# Design review: a three-helix face against a PilZ-domain protein

The target is the type IV pilus assembly protein PilZ from Sphaerotilaceae, shown here as a sequence that may be only one domain of the full protein. Proteins of this family are linked to type IV pili, the thin surface filaments many bacteria use to move and attach.

Target sequence: MSTGPLAQGSIDNRREPRYTVNWPARLDLGNGQLVEVKVRDISESGLGLRCERPLPEHARLKITVGVPDLHDPTRLQAVPGTVKLVFVVMSGHEWRLGAQWAELGEPARQLLKQWITKLRFG

The binder is a minibinder of 64 residues, mostly helical.

Starting binder: MLKKLSREEKKDIFWIVLIISSEMGISNEEAISRIKKLSLEEARELIKLHREGKEDFYKKFISQ

Structure prediction before any mutation:
Amino acid sequence: MSTGPLAQGSIDNRREPRYTVNWPARLDLGNGQLVEVKVRDISESGLGLRCERPLPEHARLKITVGVPDLHDPTRLQAVPGTVKLVFVVMSGHEWRLGAQWAELGEPARQLLKQWITKLRFG
Amino acid sequence: MLKKLSREEKKDIFWIVLIISSEMGISNEEAISRIKKLSLEEARELIKLHREGKEDFYKKFISQ
């Protein structure tokens, strides 16, 4: 189970910091099967995901993340990309997925960097 | 028509709204308004095309 620190951005100072969010997302399993997930943390290279079902480790999956608009966070925008699942573990009643970006467009990358900056200093 | 959609179809509509809104540069509310004008049959075809991964899947139904 994750034992990250209580403060944002300091879960492991020797590695990339992670920032807590609660954003909807949807994974495409590649066979027309779409799975709802939640993004519970973000970093420059990846996402922490939670879902109700197991998914295969090392799977490479298309994802769409509902990212709040920086100027009006009550509105979401669709951010597509591809992730690789690097770990899949059961925690209580949910599956915790570690995901790394495999494909992410430059505008999406910049939006996520801006969100990380906001969450670090906000 | 939206009340007649299944729970899964409503989840599809949620994502379709975000995609249309993002790609056309319109608000989520405007995208919802346009989708509500569709018949049940049209809405289900829109969902089908979305699930098939068709690029520009909504252009047959949603005009600028």

The poses and the effects on binding given here are all computed from modeled structures, and no experiment has yet checked them.

The starting design lies against a patch of target strands, with a few loop residues at the edges. Helix 1 of the binder does most of the touching. Its W15 sits at the center, covering the target's P24, A25, R26, T64, V65 and G66 and hydrogen-bonding to the target's E36. Around it, binder K11 rests on the target's E36, D12 forms a salt bridge with the target's R26, F14 covers P24 and L18 covers L76. Further along, the side chain of S22 hydrogen-bonds to the backbone of the target's A78. In helix 2, the side chain of N28 does the same to the backbone of L76. In helix 3, R51 bonds to the backbone of G32 and lies on L34, although it also sits near the target's R26, which carries the same charge.

Each step below changes the incumbent, meaning the best-predicted design so far. A swap is kept only if the new design is predicted to bind better.

1. Consider S22→T, which is predicted to improve binding. Position 22 is in helix 1 of the binder, facing the target's A78. Serine's side chain hydrogen-bonds to the A78 backbone. Threonine keeps that bond and also rests against the target's Q77. The likely reason for the gain is threonine's extra methyl group, which adds contact without giving up the hydroxyl. The bond from binder R51 to the target's G32 backbone disappears in this model, yet the prediction still favors the swap. T22 joins the incumbent.

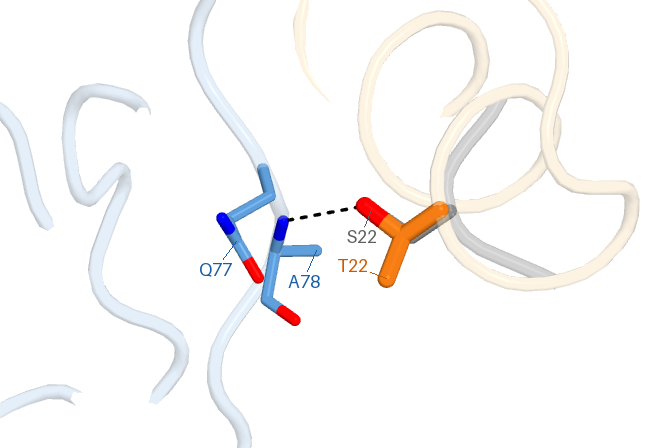
Close-up of S22→T, with the old side chain in gray, the new one in orange and the target's Q77 and A78 in blue. Dashes in these pictures mark polar contacts in a single prediction; the description keeps to bonds found in a majority of the models.

2. Following E8→R and K48→R, this binder is predicted to bind the target about as tightly as the incumbent. Position 8 is in helix 1 and position 48 in helix 3, and neither has a steady contact with the target before or after. The first swap reverses a charge and the second keeps one. With no contact made or broken, a flat result is unsurprising. Neither swap is kept.

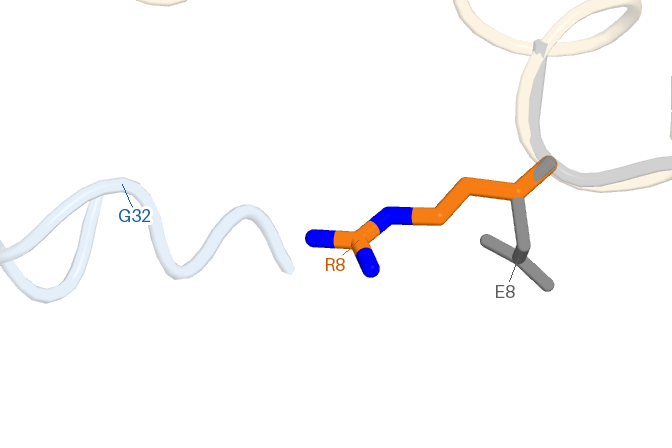
Close-up of E8→R on the binder, with the target's G32 drawn.

3. As a result of S21→P, affinity toward the target is predicted to be lost, and by a wide margin. S21 is in helix 1, where it only grazes the target's L76, and proline there touches nothing. The larger losses are at its neighbors: T22 no longer rests on the target's Q77, and N28 drops its hydrogen bond to the L76 backbone. Proline has no backbone NH to give to a helix, so the swap probably disturbs the helix that positions these residues. The incumbent keeps S21.

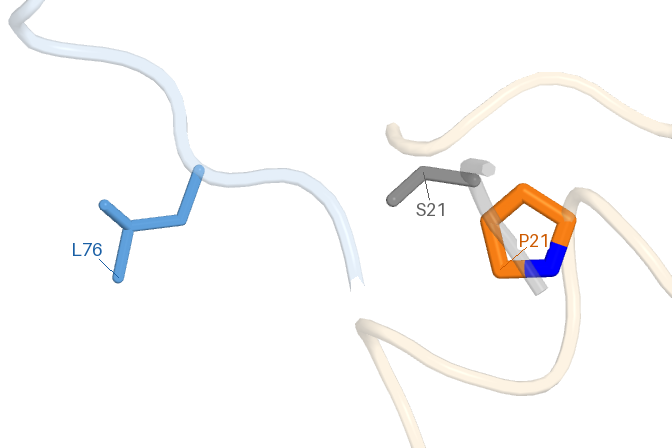
Close-up of S21→P on the binder, with the target's L76 drawn.

4. What I26→D does, basically, is leave predicted binding about where it was. Position 26 is in the loop between helices 1 and 2, where isoleucine brushes the target's R75. With aspartate, the backbone at 26 hydrogen-bonds to R75. S21 also bonds to R75, through both backbone and side chain, and N28 comes to rest on it. All of that looks like progress, but the prediction does not reward it, and the contacts do not say why. The incumbent keeps I26.

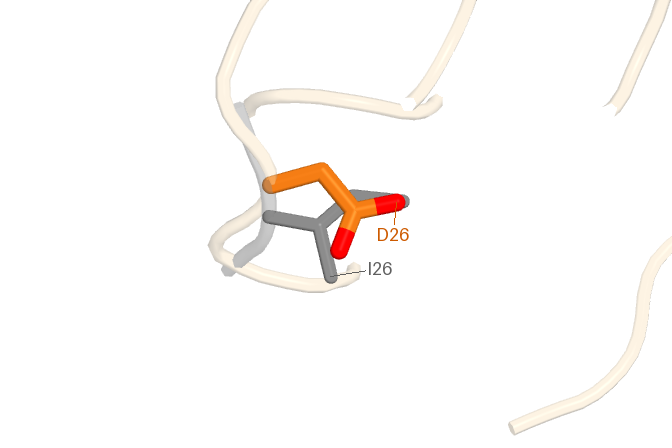
Close-up of I26→D on the binder, where no target residue is close enough to be drawn.

5. Consider K59→E, which is predicted to worsen binding. Position 59 is in helix 4, away from the target, and neither lysine nor glutamate has a steady contact there. The swap turns a positive charge into a negative one. Binder R51 even regains its bond to the backbone of the target's G32. The contacts therefore do not explain the loss, and the cause stays open. The incumbent keeps K59.

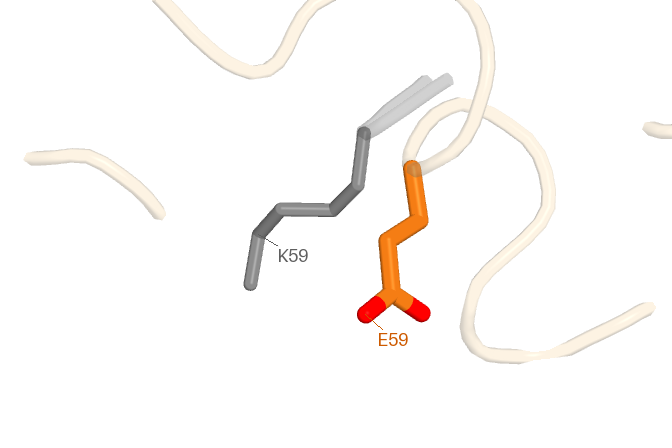
Close-up of K59→E on the binder, where no target residue is close enough to be drawn.

6. Following L18→F and S27→L, this binder is predicted to bind the target far less tightly. L18 is in helix 1 and covers the target's L76, while S27, in the loop, only grazes R75. The model of the variant is too uncertain for its new contacts to be read. Phenylalanine is bulkier than leucine and may not fit where L18 sits, but S27→L changes at the same time and could share the blame. Both positions revert.

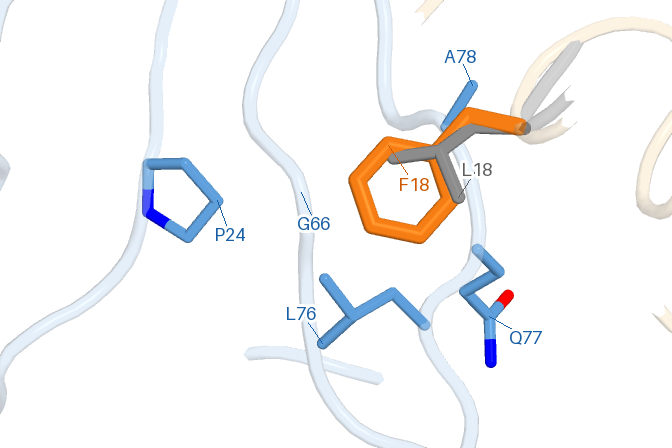
Close-up of L18→F, with the variant laid onto the incumbent's pose and the target's L76, Q77 and A78 among the residues drawn.

7. As a result of L18→Y and I26→L, affinity toward the target is predicted to be lost, again by a wide margin. L18 is the leucine over the target's L76, and I26 is the loop residue beside R75. The model does not settle on a trustworthy placement, so the contacts after the swaps are unknown. Tyrosine brings both a larger ring and a polar hydroxyl to a greasy contact, which plausibly suits it poorly. The pairing with I26→L leaves that unproven. The incumbent is unchanged.

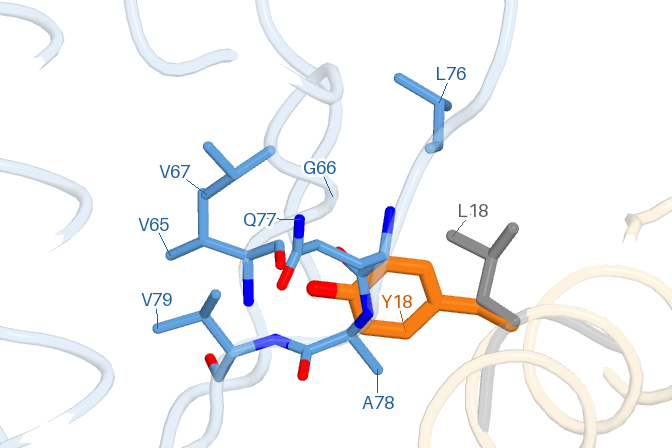
Close-up of L18→Y, with the variant laid onto the incumbent's pose and the target's L76, Q77 and A78 among the residues drawn.

8. What K11→W does, basically, is reduce predicted binding. K11 is in helix 1, against the target's E36. Tryptophan rests on the same glutamate, so the listed contact survives while its character changes. Lysine's positive charge suits an acidic neighbor, and an uncharged ring cannot replace that attraction, which is the likely reason for the loss. The incumbent keeps K11.

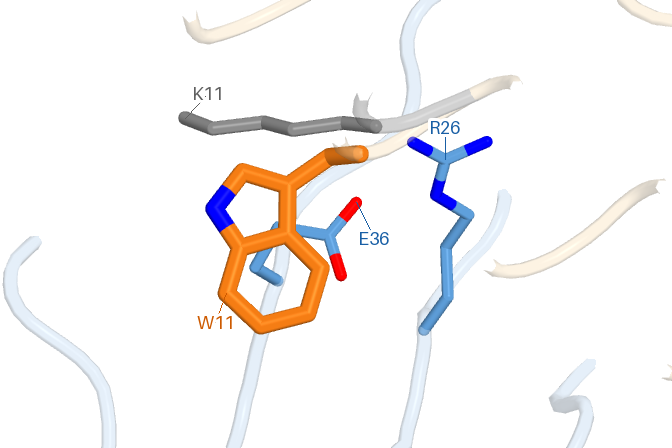
Close-up of K11→W on the binder, with the target's R26 and E36 drawn.

9. Consider D12→F and I19→T, which together are predicted to worsen binding severely. Both positions are in helix 1. D12 forms the salt bridge with the target's R26, and I19 just grazes A78. No reliable pose emerges for the variant. Phenylalanine has no charge to offer R26, so losing the salt bridge is a reasonable suspect, though I19→T is not ruled out. Both originals stay.

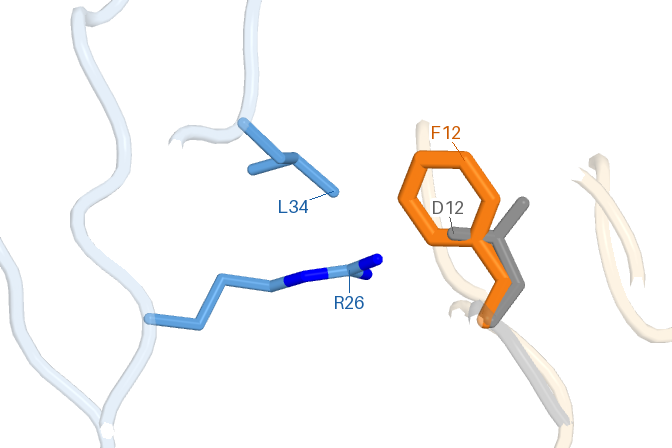
Close-up of D12→F, with the variant laid onto the incumbent's pose and the target's R26 and L34 drawn.

10. Following K11→N, I26→D and H50→I, this binder is predicted to bind the target far less tightly. K11 faces the target's E36 from helix 1, I26 is in the loop near R75, and H50, in helix 3, lightly touches R26 and L34. The interface cannot be modeled with confidence. I26→D alone was neutral in step 4, which points toward the other two swaps or the combination. Asparagine, like the tryptophan of step 8, gives up the charge that suits E36. None of the three is kept.

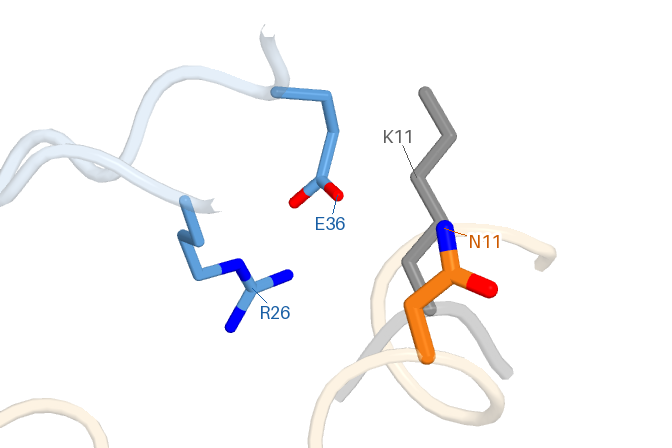
Close-up of K11→N, with the variant laid onto the incumbent's pose and the target's R26 and E36 drawn.

11. As a result of K4→L, N28→H and K48→R, predicted affinity toward the target is neither gained nor lost to any clear degree. Positions 4 and 48 have no steady target contact in either version. N28, in helix 2, bonds through its side chain to the backbone of the target's L76. Histidine keeps that bond and also lies against R75 and L76. Elsewhere, R51 regains its bond to the G32 backbone while F14 loses its contact with P24. These changes may offset one another. The incumbent stands.

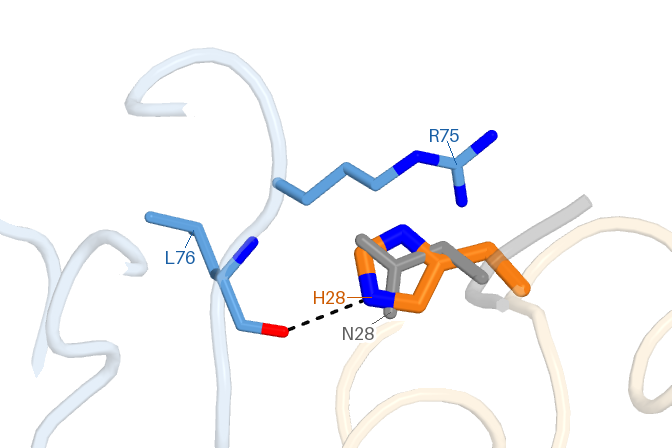
Close-up of N28→H on the binder, with the target's R75 and L76 drawn.

12. What F14→Q, L18→A and I26→V do together, basically, is reduce predicted binding. F14 and L18 are in helix 1. In the incumbent, F14 covers the target's P24 and L76, and L18 covers L76. Glutamine at 14 has no steady contact, and alanine at 18 only grazes L76 and A78. V26 brushes R75 much as isoleucine did. S21 gains a bond to R75, but N28 loses its bond to the L76 backbone. The shrunken greasy contact is the likeliest cause, with no way to divide it between positions 14 and 18. All three revert.

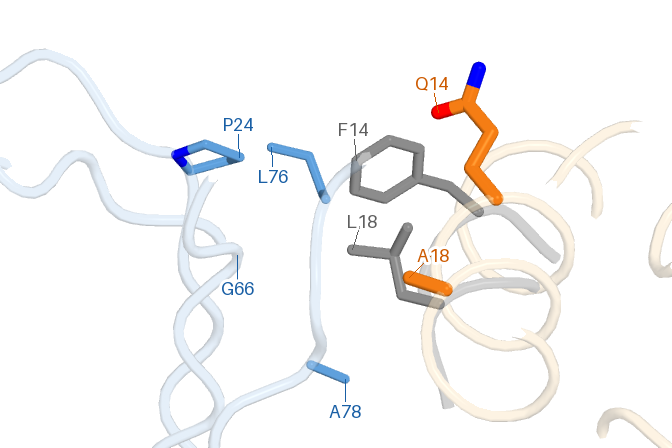
Close-up of F14→Q and L18→A on the binder, with the target's P24, G66, L76 and A78 drawn.

13. Consider I26→L and N28→S, which together are predicted to worsen binding. Position 26 is in the loop and 28 at the start of helix 2. With leucine, the backbone at 26 hydrogen-bonds to the target's R75. With serine, the side-chain bond from 28 to the L76 backbone is gone, leaving only a light touch on R75. Serine is shorter than asparagine and probably cannot reach as far. The two swaps were not separated, so this remains a suspicion. The incumbent keeps I26 and N28.

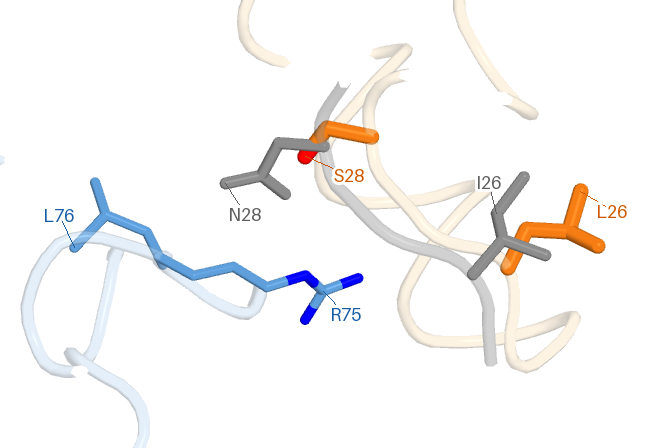
Close-up of I26→L and N28→S on the binder, with the target's R75 and L76 drawn.

14. Following E8→R, I32→L and H50→Y, this binder is predicted to bind the target more tightly. R8 in helix 1 and L32 in helix 2 have no steady target contact, and neither did the residues they replace. The visible change is in helix 3, where H50 only grazed the target's R26 and L34. Y50 hydrogen-bonds to R26 and lies on L34. Tyrosine's larger ring and hydroxyl could account for the gain, but the three swaps arrive together and none can claim it yet. All three join the incumbent, alongside T22.

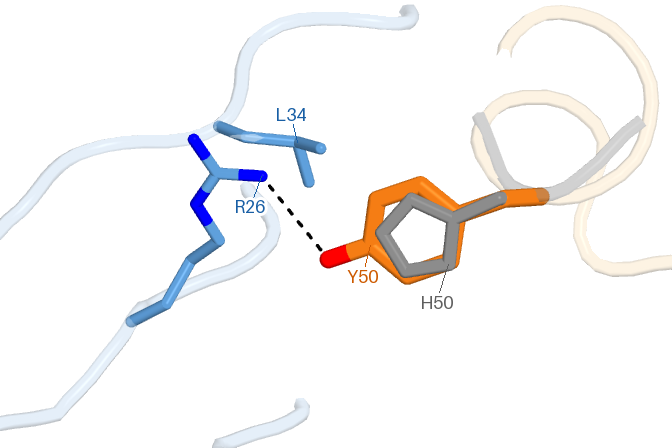
Close-up of H50→Y on the binder, with the target's R26 and L34 drawn.

15. As a result of D12→N, F14→Y and L18→F, affinity toward the target is predicted to be lost by a wide margin. All three positions are in helix 1: D12 in its salt bridge with the target's R26, F14 on P24, and L18 on L76. The variant has no dependable pose to inspect. Asparagine is close to aspartate in size but lacks its charge, so the salt bridge cannot form. That may contribute, as may either aromatic swap. The incumbent is unchanged.

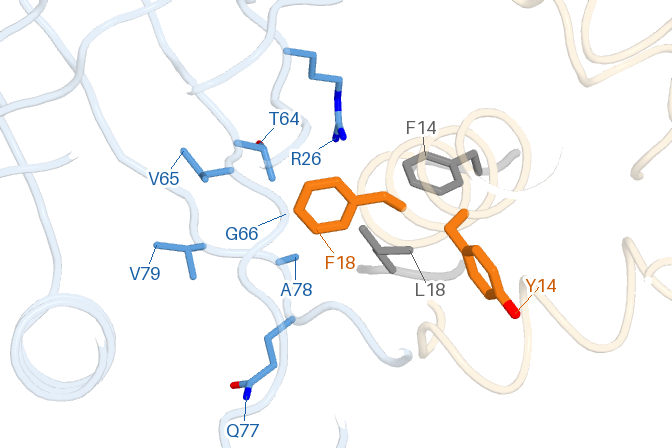
Close-up of F14→Y and L18→F on the binder, with the target's G66, Q77 and A78 among the residues drawn.

16. What Y50→L does, basically, is leave predicted binding about as it was. In helix 3, Y50 bonds to the target's R26 and rests on L34, while leucine only brushes R26. Losing those contacts at so little predicted cost suggests that they add little on their own. It also casts doubt on tyrosine as the source of the gain in step 14. Y50 stays in the incumbent.

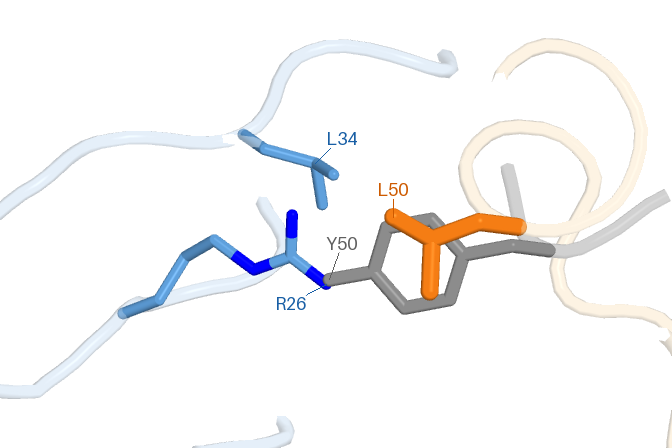
Close-up of Y50→L on the binder, with the target's R26 and L34 drawn.

17. Consider D12→W, W15→E and L18→T, which together are predicted to worsen binding severely. These helix 1 positions supply the salt bridge to the target's R26, the broad central contact, and the cover over L76. The model gives no firm placement for the variant. The swaps remove a charge, a large aromatic and a greasy side chain all at once, so a heavy loss is easy to accept but impossible to apportion. The incumbent keeps all three.

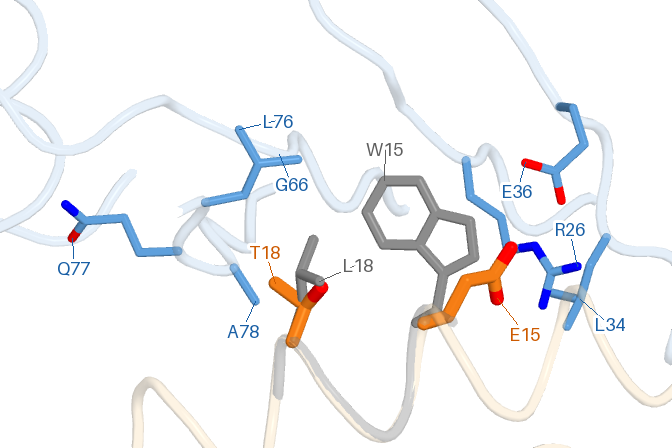
Close-up of W15→E and L18→T, with the variant laid onto the incumbent's pose and the target's R26, E36 and L76 among the residues drawn.

18. Following W15→E, this binder is predicted to bind the target far less tightly. Here the central swap of helix 1 stands alone. W15 covers six target residues, from P24 to R26 and from T64 to G66, and hydrogen-bonds to E36. With glutamate, no pose can be trusted. Glutamate is much smaller than tryptophan and brings a negative charge toward the target's own E36, either of which could explain the collapse. W15 stays.

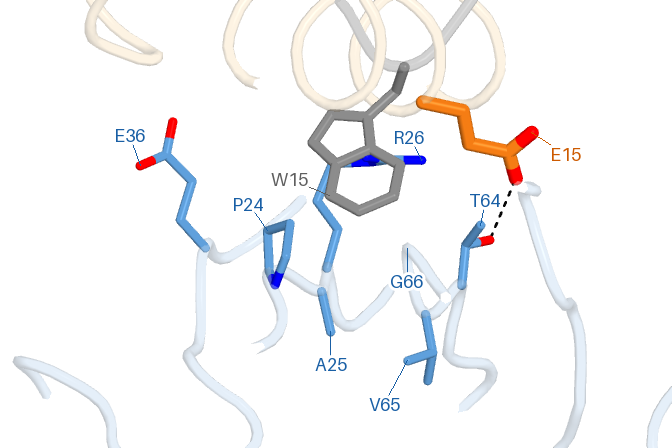
Close-up of W15→E on the binder, with the target's P24, A25, R26, E36, T64, V65 and G66 drawn.

19. As a result of M24→R and L49→G, affinity toward the target is predicted to be gained. M24 is near the end of helix 1 and L49 is in helix 3. Neither has a steady target contact, and neither do their replacements. Nothing at the interface explains the improvement, and the two swaps were not tested apart. Both are carried forward.

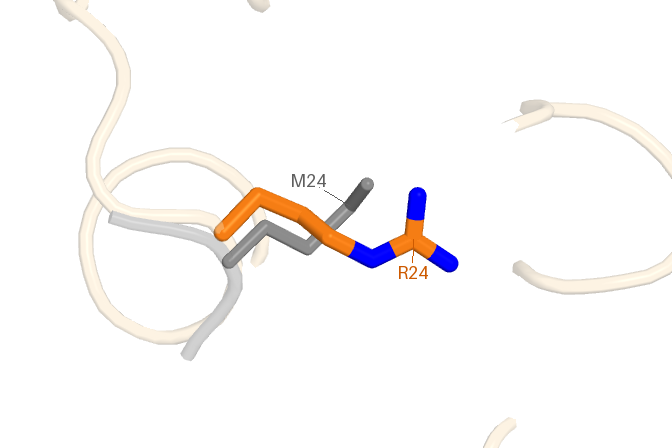
Close-up of M24→R on the binder, where no target residue is close enough to be drawn.

The last incumbent is the best design overall, and it is predicted to bind far better than the starting one. It carries S22→T, E8→R, I32→L, H50→Y, M24→R and L49→G.

Final binder: MLKKLSRREKKDIFWIVLIISTERGISNEEALSRIKKLSLEEARELIKGYREGKEDFYKKFISQ

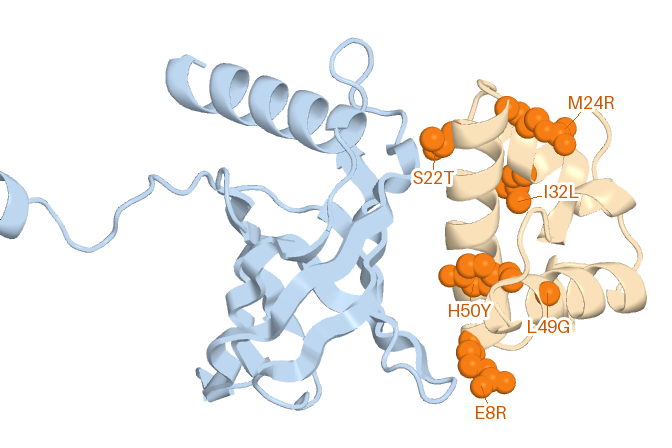
The whole final complex, with the target in pale blue, the binder in pale orange and the side chains that differ from the start shown as orange spheres.

What this target wants, as far as the predictions show, is a helix with a large aromatic at its center. W15 is the clearest anchor: it spans the target's P24 to R26 and T64 to G66, and replacing it with glutamate is enough by itself to ruin the modeled interface. Beside it, position 11 favors a positive charge facing the target's E36, since tryptophan alone is predicted to be worse and asparagine appears only in a failing group.

Position 12 favors a negative charge for the target's R26, and position 18 favors leucine over L76. Every replacement tried at either one comes with a predicted loss, but always in company, so these lessons are strong hints and not proof. The same caution applies to F14, which appears best left as a greasy aromatic on P24.

At the far end of the helix, position 22 favors a small side chain with both a hydroxyl and a methyl, as in threonine. Position 28 favors a side chain able to bond to the L76 backbone. Asparagine and histidine both manage it, while serine does not and appears in a weaker pair. Positions 26 and 50 look more forgiving: aspartate at 26 and leucine at 50 are each close to neutral alone, so extra contacts there should not be mistaken for extra affinity.

The predictions advise against proline at position 21, acid at position 15, and bulky aromatics at position 18. They also warn against ignoring residues that never touch the target. Glutamate at 59 is predicted to hurt, and the M24→R and L49→G pair to help, with no contact to explain either. Testing that pair one swap at a time, and likewise the three swaps of step 14, would show where the predicted gains come from.